# Interface substitutions in a minibinder against a PadR-domain protein

The binder covered a largely helical surface of a bacterial target, the transcription regulator PadR N-terminal domain-containing protein, where nonpolar side chains lay among acidic and basic ones. The 64-residue minibinder met this surface with two helices and their connecting loop.

Target sequence: MKTSLTEELILGILSEHSEHGYNIEKIIETRGMRKWTDIGFSSIYYVLDKLEKKGLASGKNANGKEKKEYSITEFGLNVLREKTKKRIEERMPANTHLMTGLANSTVLDGVEVADSLLKRKIRLERDLINLKEKAKEKNTAARSAARLFGLSERLILAELEWLNEEMGEVKK

Starting binder sequence: MSERDRERRRLRRRKRRIERLIEELEELQKDDGLSDDAKELIRAIIRLAIKALKRLERELRRLR

Computed backbone of the complex, before any changes:
């Protein structure tokens, strides 16, 4: 079964409990999911319709209700389990935009490279602050949130360490 | 256009890019939200940019 990252994230929300479509968008924003994944989608309802057509989710109208409540199906949960295993197991290229920029950095003057690295450092320092603020909200969070925050923090810190070494010559 | 003229044009474009970079960094340096380490780096990068401008100015005089 083919599924997008967006479909899998929405199925994950539905695997916790049934949700109305309007709440799913709020949950995505509250959890900051758009910040750490490259999700470009125009409408949650378009994705929910696709999930229904694939038999992965089911929408129900309660008697007298104007909005559907969605649930993950048994087939959807089995698909989500298989996809989740693959997402954790498989290595995909990371930082492809950064690696491309570094590979071509000789087209810039050395001061231009240093300026770009500085601006990246500033953005990463802001990202680290925001991550730590979000981590304080995890007192009620599941173990999956702790894994995401722990890995994300370590990745930011590792990149900052590399940036500081690269720019160490600039300070001399 | 001669090779010398093309080289002068390339050097002038590099000079303008570095001049704009200094202006941007001087403005960024005013951001009180920056860490002390970032502010120190800005000062260091500006110093290097000034050295690069001096080299470019010497090269442009050589090509006159």
């Amino acid at each position: 079964m083919k599924t997008s990252l967006t479909e899998e994230l929405i199925l994950g929300i539905l695997s916790e409990h049934s949700e109305h479509g309007y709440n799913i968008e709020k949950i995505i924003e509250t959890r900051g999911m758009r910040k750490w994944t490259d999700i470009g989608f125009s409408s949650i309802y378009y994705v929910l319709d696709k999930l229904e057509k694939k038999g992965l989710a089911s929408g129900k109208n309660a008697n007298g209700k104007e909005k559907k409540e969605y649930s993950i199906t048994e087939f959807g949960l089995n698909v989500l389990r298989e996809k989740t295993k693959k997402r954790i197991e498989e290595r995909m290229p990371a930082n492809t935009h950064l690696m491309t920029g570094l590979a071509n950095s000789t087209v810039l003057d050395g001061v231009e490279v240093a300026d770009s690295l500085l601006k990246r450092k500033i953005r990463l320092e802001r990202d680290l602050i925001n991550l730590k603020e979000k981590a304080k909200e995890k007192n009620t969070a599941a173990r999956s949130a702790a894994r995401l925050f722990g890995l994300s923090e370590r990745l930011i810190l590792a990149e900052l360490e590399w940036l500081n070494e690269e720019m160490g010559e600039v300070k001399k | 256009m001669s090779e010398r003229d093309r080289e002068r044009r390339r050097l002038r474009r590099r000079k303008r890019r570095i001049e704009r970079l200094i202006e941007e960094l001087e403005e960024l340096q005013k951001d009180d939200g920056l860490s002390d380490d970032a502010k120190e780096l800005i000062r260091a990068i500006i110093r290097l940019a000034i050295k690069a401008l001096k080299r470019l100015e010497r090269e442009l005089r050589r090509l006159r």

All structures and binding effects described here, however plausible, were computed and not measured. A script made each set of substitutions in the working design, meaning the best binder so far, which was initially the starting sequence. Residues numbered above 100 belong to the target.

## 1. D37N, E40N and I42V

With D37N, E40N and I42V, the predicted affinity for the target fell. Binder Asp37 had formed salt bridges with target Lys121 and Lys171, Glu40 had grazed Lys171, and Ile42 had rested on Leu118. The variant could not be placed reliably, but removing negative charge beside the lysines was a plausible cost.

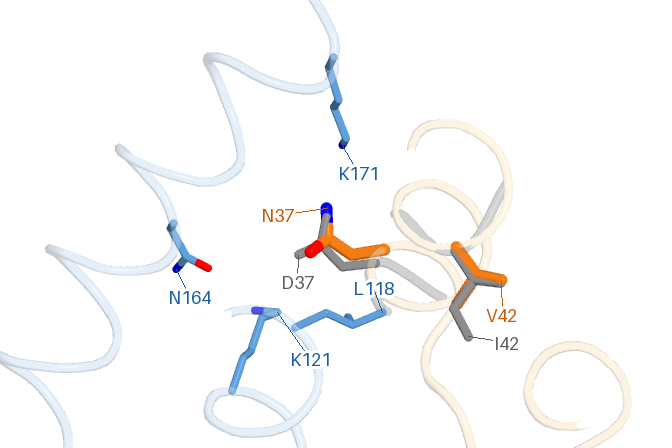
D37N and I42V are shown with old side chains in gray, new ones in orange, and target Leu118, Lys121 and Lys171 in blue. The close-ups each come from a single predicted structure, whose polar contacts are dashed; the text follows the consensus of the predictions, so the two can differ.

## 2. L25M, D31E and S35P

Under L25M, D31E and S35P, modelled binding was worse. Binder Leu25 had only brushed target Asp115 and Leu118, while loop residues Asp31 and Ser35 had scarcely reached Arg126 and Glu125, respectively. These marginal contacts did not explain the decline, and no dependable complex emerged.

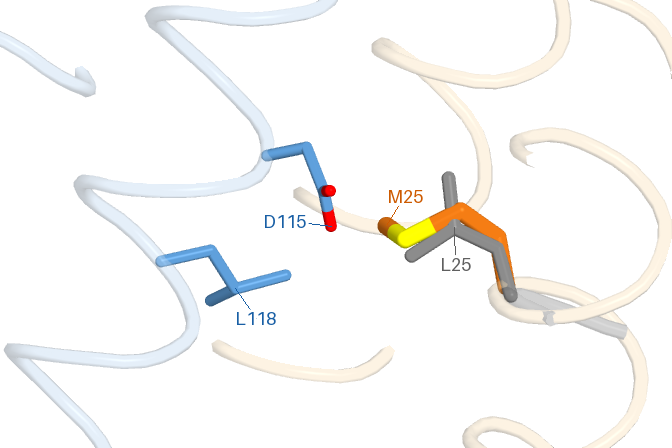
L25M is shown beside target Asp115 and Leu118.

## 3. R14H and L21Y

R14H and L21Y moved the computed affinity down. On the binder's first helix, His14 replaced a salt bridge to target Asp109 with a hydrogen bond and packing. Tyr21 hydrogen-bonded to Glu112 but lost leucine's contact with Asp115, and binder Leu48 shifted from Val170 to Val111. The bulkier tyrosine may have changed how the helices sat.

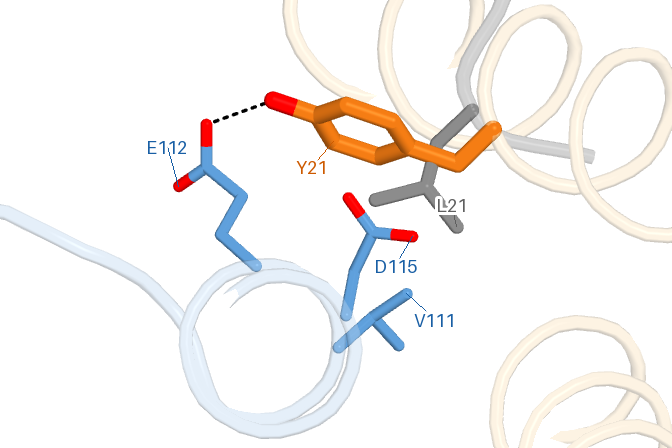
L21Y is shown with target Val111, Glu112 and Asp115.

## 4. R17L and L41F

According to the prediction, R17L and L41F made the binder worse at holding the target. Binder Arg17 had paired with target Glu112, and Leu41 on the second helix had nestled among Leu118, Lys121, Met167 and Lys171. Either the lost charge or crowding by the ring could have contributed, although the new arrangement was uncertain.

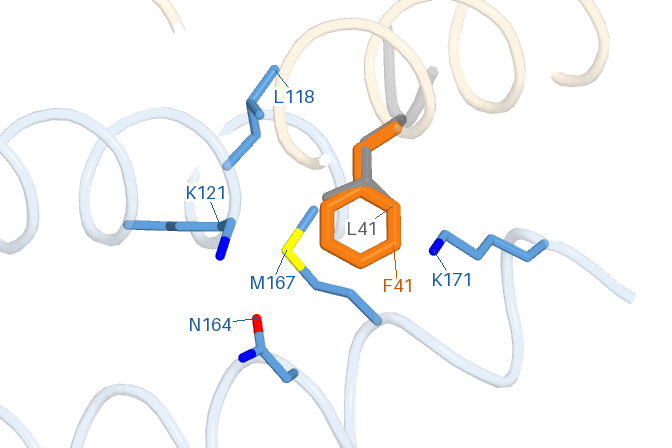
L41F is shown among target Leu118, Lys121, Met167 and Lys171.

## 5. I18Y and I45S

With I18Y and I45S, the expected affinity fell sharply. Binder Ile18 had covered target Val111, and Ile45 had covered Ala114 and Leu118. No trustworthy binding geometry was found. Tyrosine may have been too large for its site, or serine too small and polar to shield the nonpolar surface.

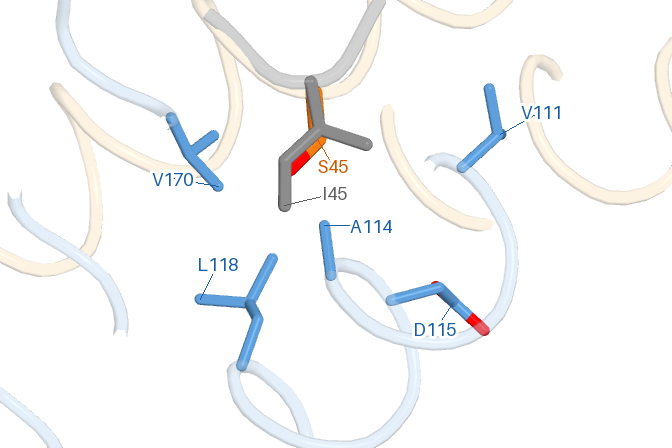
I45S is shown facing target Ala114, Asp115 and Leu118.

## 6. R17E and D37K

Under R17E and D37K, predicted binding was much worse. Both substitutions reversed a charge in a salt bridge, that of binder Arg17 with target Glu112 and those of Asp37 with Lys121 and Lys171. Repulsion was a likely cause, though the variant's position remained unresolved.

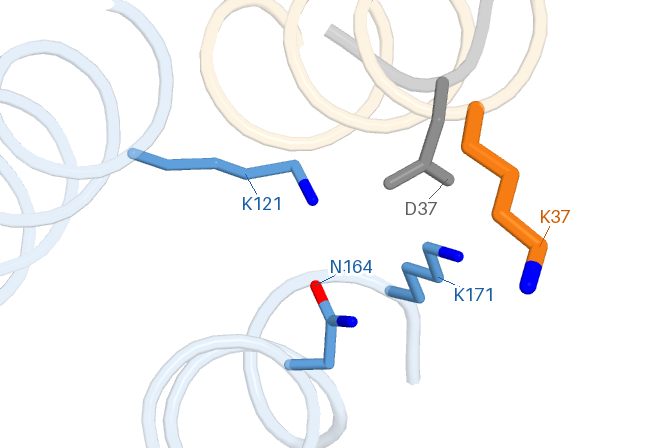
D37K is shown near target Lys121, Asn164 and Lys171.

## 7. A38Y and L41V

A38Y and L41V lowered the computed affinity, leaving the starting sequence as the working design. Binder Ala38 had lightly touched target Leu118 and Ile122, next to the site filled by Leu41. Valine may have underfilled that site, or tyrosine crowded its edge, but there was no reliable structure to distinguish these explanations.

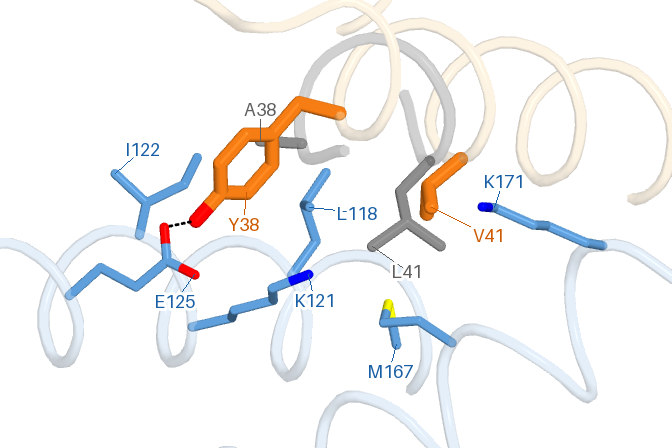
L41V and A38Y are shown with target Leu118, Lys121, Ile122 and Met167.

## 8. L21I, L25N and L41I

L21I, L25N and L41I were predicted to make the binder better at holding the target, and all were carried forward. Binder Ile21 kept its contacts with target Glu112 and Asp115 and also reached Val111. Asn25 hydrogen-bonded to Asp115, which leucine had only grazed, while Ile41 retained the partners of Leu41. Elsewhere, binder Arg14 gained packing against Asp109, and Leu28 against Ile122. The new contacts suggested a closer fit of the first helix, with an amide well suited to the target's carboxylate.

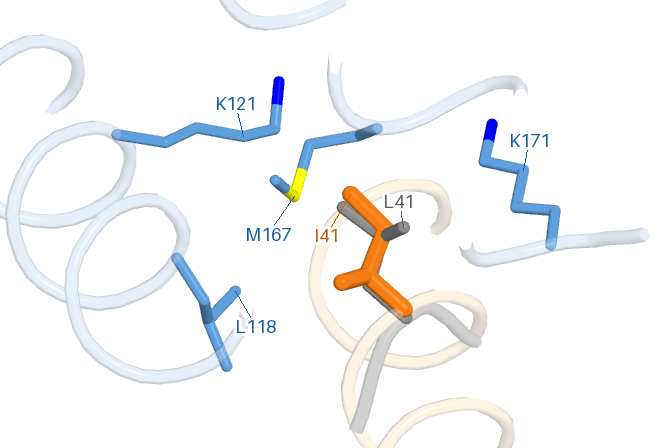
L41I is shown among target Leu118, Lys121, Met167 and Lys171.

## 9. L48K and A52R

With L48K and A52R, the predicted affinity rose, and this variant became the working design. Binder Ala52 had made no lasting contact, whereas the longer, positive Arg52 formed a salt bridge with Asp109 in a target loop. Lys48 lay against target Val170, which Leu48 had only skimmed in the preceding working design. The added charge pair was a plausible contributor, but its effect was not isolated.

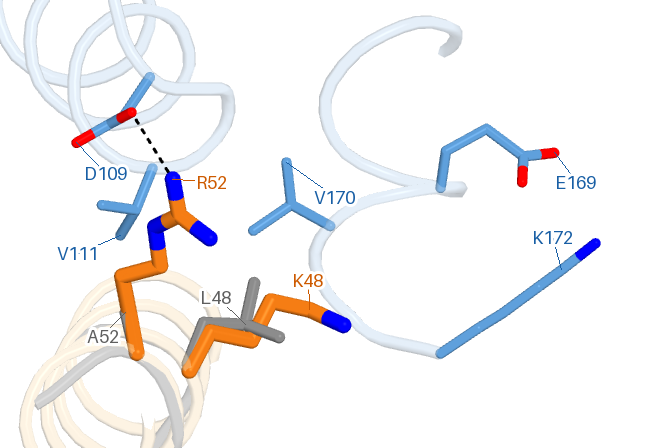
L48K and A52R are shown with target Asp109, Val111 and Val170.

## 10. E24H, I41Q and R47D

Under E24H, I41Q and R47D, modelled binding was far worse. Binder position 24 lost its salt bridge to target Lys119, along with its unfavorable proximity to Asp115, and position 47 lost a hydrogen bond to the Lys171 backbone. Gln41 hydrogen-bonded to Lys121 but left Leu118 and Lys171. Binder Asp37, Glu40 and Ala44 also lost interactions with Lys171 or Val170, suggesting a broad loosening from the target's C-terminal end.

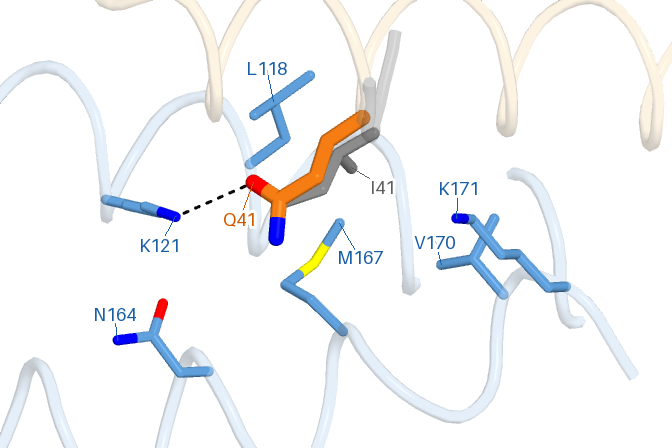
I41Q is shown with target Leu118, Lys121, Met167 and Lys171.

## 11. R17A and D37V

R17A and D37V sent the computed affinity steeply down. Binder Ala17 hardly reached target Glu112, and Val37 made no persistent contact, so the salt bridges at both positions disappeared. Ile21 also withdrew from Val111. A new bridge from binder Glu40 to Lys171 apparently could not compensate.

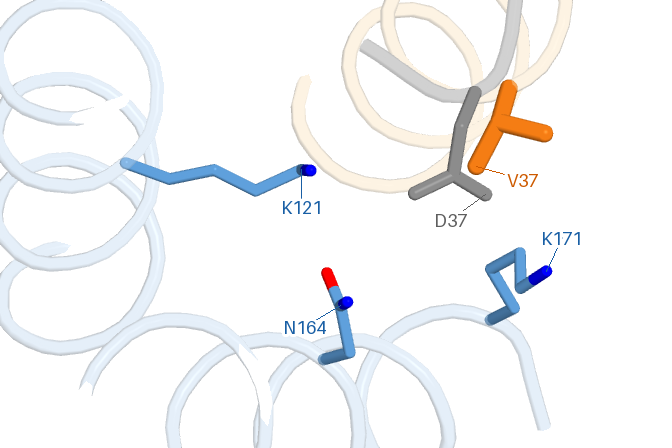
D37V is shown near target Lys121, Asn164 and Lys171.

## 12. R14L and I45V

According to the prediction, R14L and I45V left the binder about as good at holding the target, and they were not retained. Binder Leu14 rested on target Asp109, which Arg14 by then only grazed. Val45 still covered Ala114 and Leu118 and added Asp115, suggesting that a smaller nonpolar residue could serve there. Meanwhile, binder Glu40 paired with Lys171, Lys48 moved from Val170 to Val111, and Arg52 also met Val111.

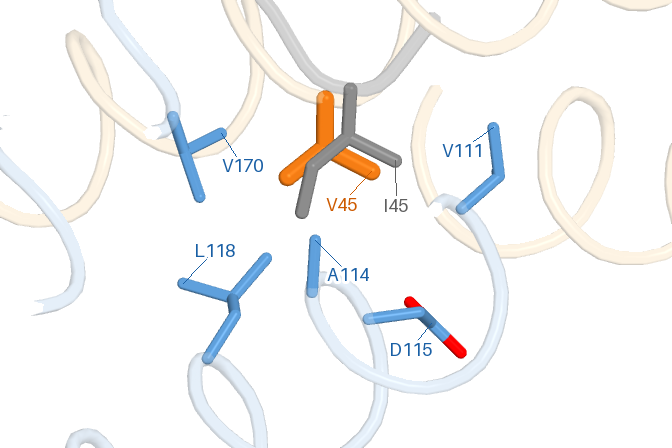
I45V is shown facing target Ala114, Asp115 and Leu118.

## 13. A38V, I41Q and R52L

With A38V, I41Q and R52L, the expected affinity stayed roughly where it was, and the working design was kept. Binder Val38 reached further than alanine, lying against target Lys121 and Ile122. Gln41 traded packing with Leu118 and Lys171 for hydrogen bonds to Lys121 and Asn164. Leu52 touched Asp109 but could not pair with its charge, and the bridges from binder Asp31 to Arg126 and Asp37 to Lys171 were lost. Gains and losses may have balanced, so Gln41 alone need not have caused the decline in design 10.

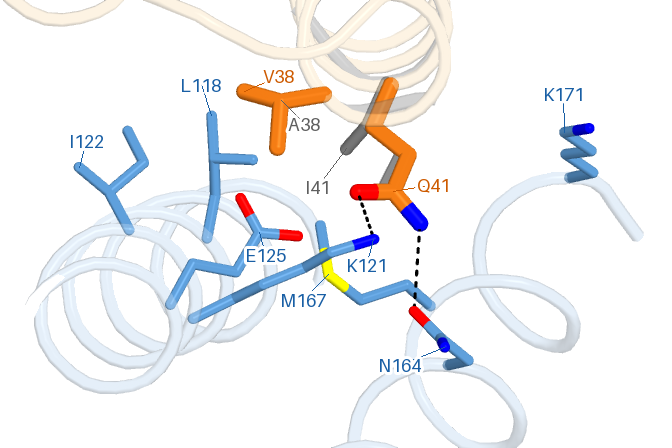
I41Q and A38V are shown with target Lys121, Ile122, Asn164 and Met167.

## 14. L34K, D37E and E40N

Under L34K, D37E and E40N, predicted binding was substantially worse. In the binder loop, Lys34 kept little of leucine's contact with target Ile122. Glu37 preserved the negative charge but not the bridges to Lys121 and Lys171, suggesting that side-chain length mattered too. Asn40 largely withdrew from Lys171, and binder Ile21 and Ile41 separated from Val111 and Lys121, respectively.

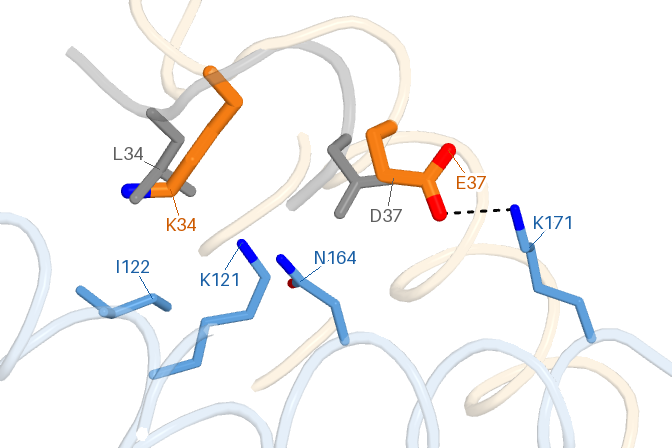
D37E and L34K are shown with target Lys121, Ile122 and Lys171.

## 15. R14K and I21N

R14K and I21N produced a large drop in computed affinity. Binder Arg14 had made only a glancing contact with target Asp109, whereas Ile21 had spanned Val111, Glu112 and Asp115. Because lysine conserved the charge at position 14, lost nonpolar packing at position 21 seemed the likelier cause, although the complex could not be modelled with confidence.

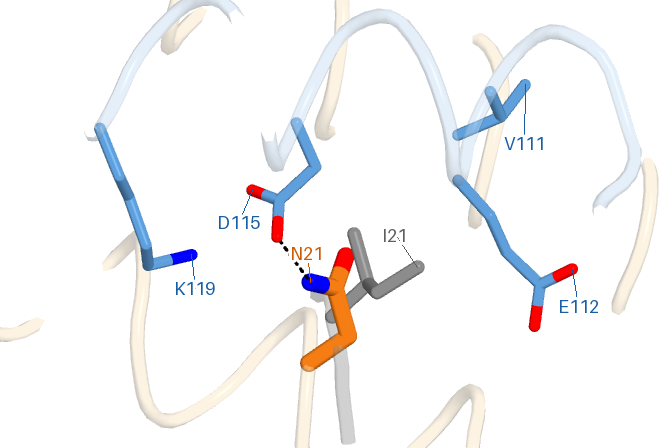
I21N is shown beside target Val111, Glu112 and Asp115.

## 16. I21D and I45S

I21D and I45S were predicted to make the binder far worse at holding the target. The binder's isoleucines had covered the target helix from Val111 to Leu118, and the variant found no convincing placement. Both replacements probably sacrificed nonpolar contact, and Asp21 may also have been repelled by target Glu112 and Asp115.

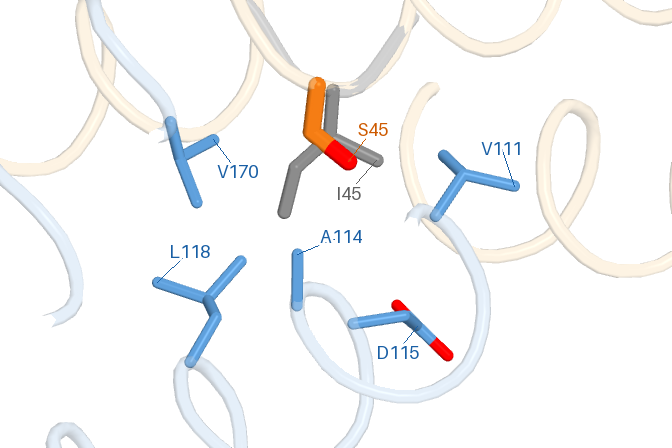
I45S is shown near target Ala114 and Leu118, with the variant laid onto the earlier design's pose.

## 17. I41L and K48L

With I41L and K48L, the modelled affinity remained about the same, and neither reversion was adopted. Binder Leu41 met the same target residues as isoleucine, and Leu48 lay against Val170 as lysine had. This suggested that the gains in designs 8 and 9 owed more to their other substitutions.

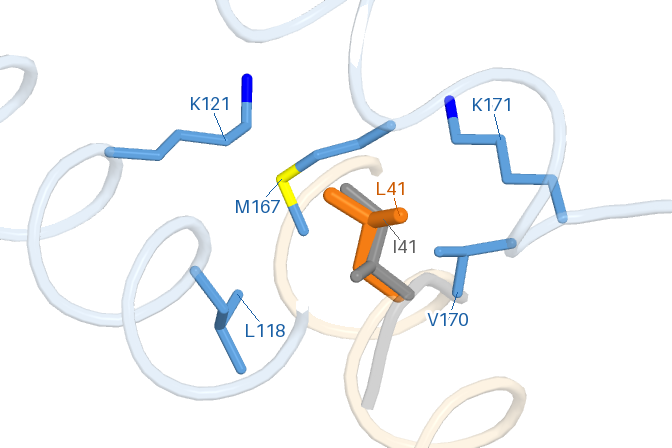
I41L is shown among target Leu118, Lys121, Met167 and Lys171.

## 18. R14L and E40S

Under R14L and E40S, predicted binding was essentially unaffected, so the working design stood. Binder Leu14 made fuller contact with target Asp109 than arginine had, and Ile18 and Arg52 settled against Val111. The short Ser40 gave up most of glutamate's contact with Lys171. These changes may have been minor or may have offset one another.

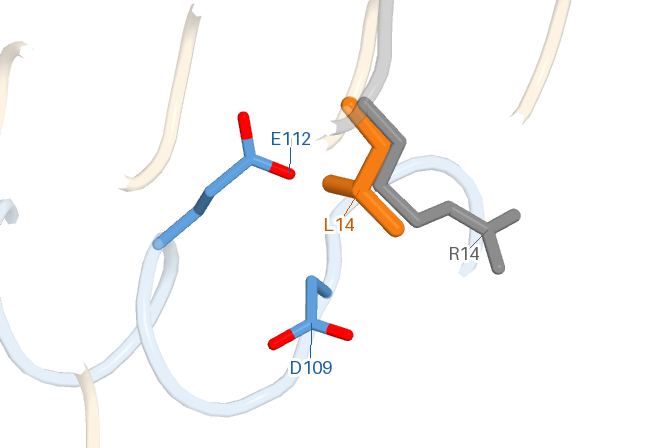
R14L is shown beside target Asp109 and Glu112.

## 19. R14L and A38Q

R14L and A38Q raised the computed affinity, and both were kept. Binder Leu14 again rested on target Asp109. Where Ala38 had scarcely reached the target, Gln38 lay along Ile122 and hydrogen-bonded to Glu125. Binder Ile18 gained contact with Val111 and Glu40 paired with Lys171, although Asp31 lost its bridge to Arg126, Ile42 left Leu118, and Asp37 approached the like-charged Glu125. Since R14L had brought no net gain in designs 12 and 18, glutamine's reach and polar tip were the likelier explanation, though A38Q was never tested alone.

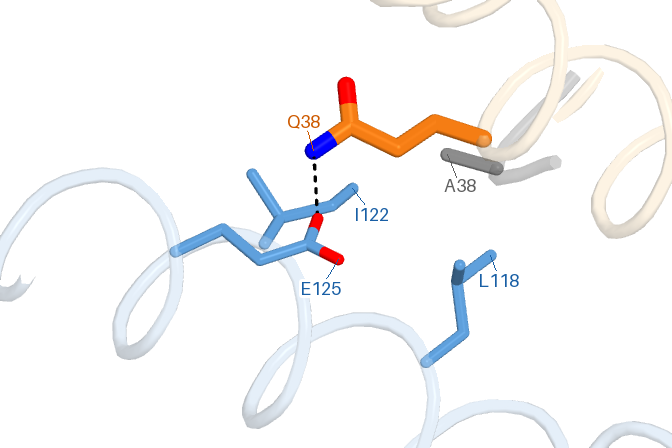
A38Q is shown with target Leu118, Ile122 and Glu125.

## The final design and the preferences of the target

Design 19 was the best overall. It carried R14L, L21I, L25N, A38Q, L41I, L48K and A52R, had a confidently modelled interface, and was predicted to bind far better than the starting binder.

Final binder sequence: MSERDRERRRLRRLKRRIERIIEENEELQKDDGLSDDQKEIIRAIIRKAIKRLKRLERELRRLR

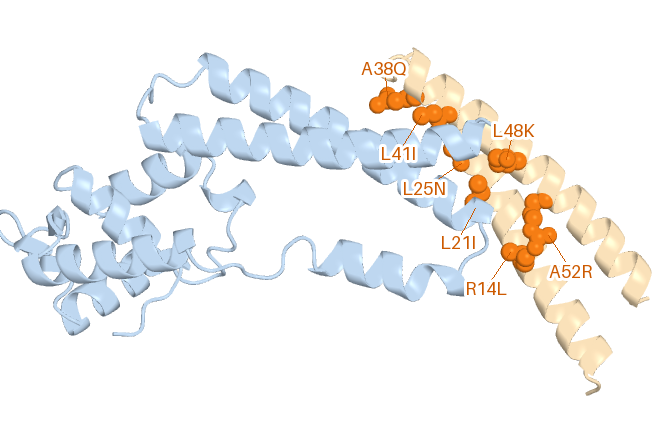
The final complex is shown with the target in pale blue, the binder in pale orange, and side chains that differ from the start as orange spheres.

Because substitutions always came in groups, preferences at single positions remained inferences. The predictions favored an aliphatic center, with binder Ile18 and Ile21 over target Val111, isoleucine or valine at position 45 over Ala114 and Leu118, and Leu34 against Ile122. Leucine or isoleucine suited position 41 beside Leu118 and Met167, with glutamine tolerated in one setting, and either lysine or leucine at position 48 covered Val170.

Around this center, the predictions favored complementary polar groups: binder Asp37 between target Lys121 and Lys171, Arg17 opposite Glu112, and the amides of Asn25 and Gln38 facing Asp115 and Glu125. Binder Leu14 and Arg52 met Asp109, although neither appeared indispensable. The changes to avoid, as judged by predicted binding, were replacing Asp37 even with glutamate, removing the charge of Arg17, placing polar residues at positions 21, 34 or 45, and introducing aromatic rings at positions 18, 21, 38 or 41.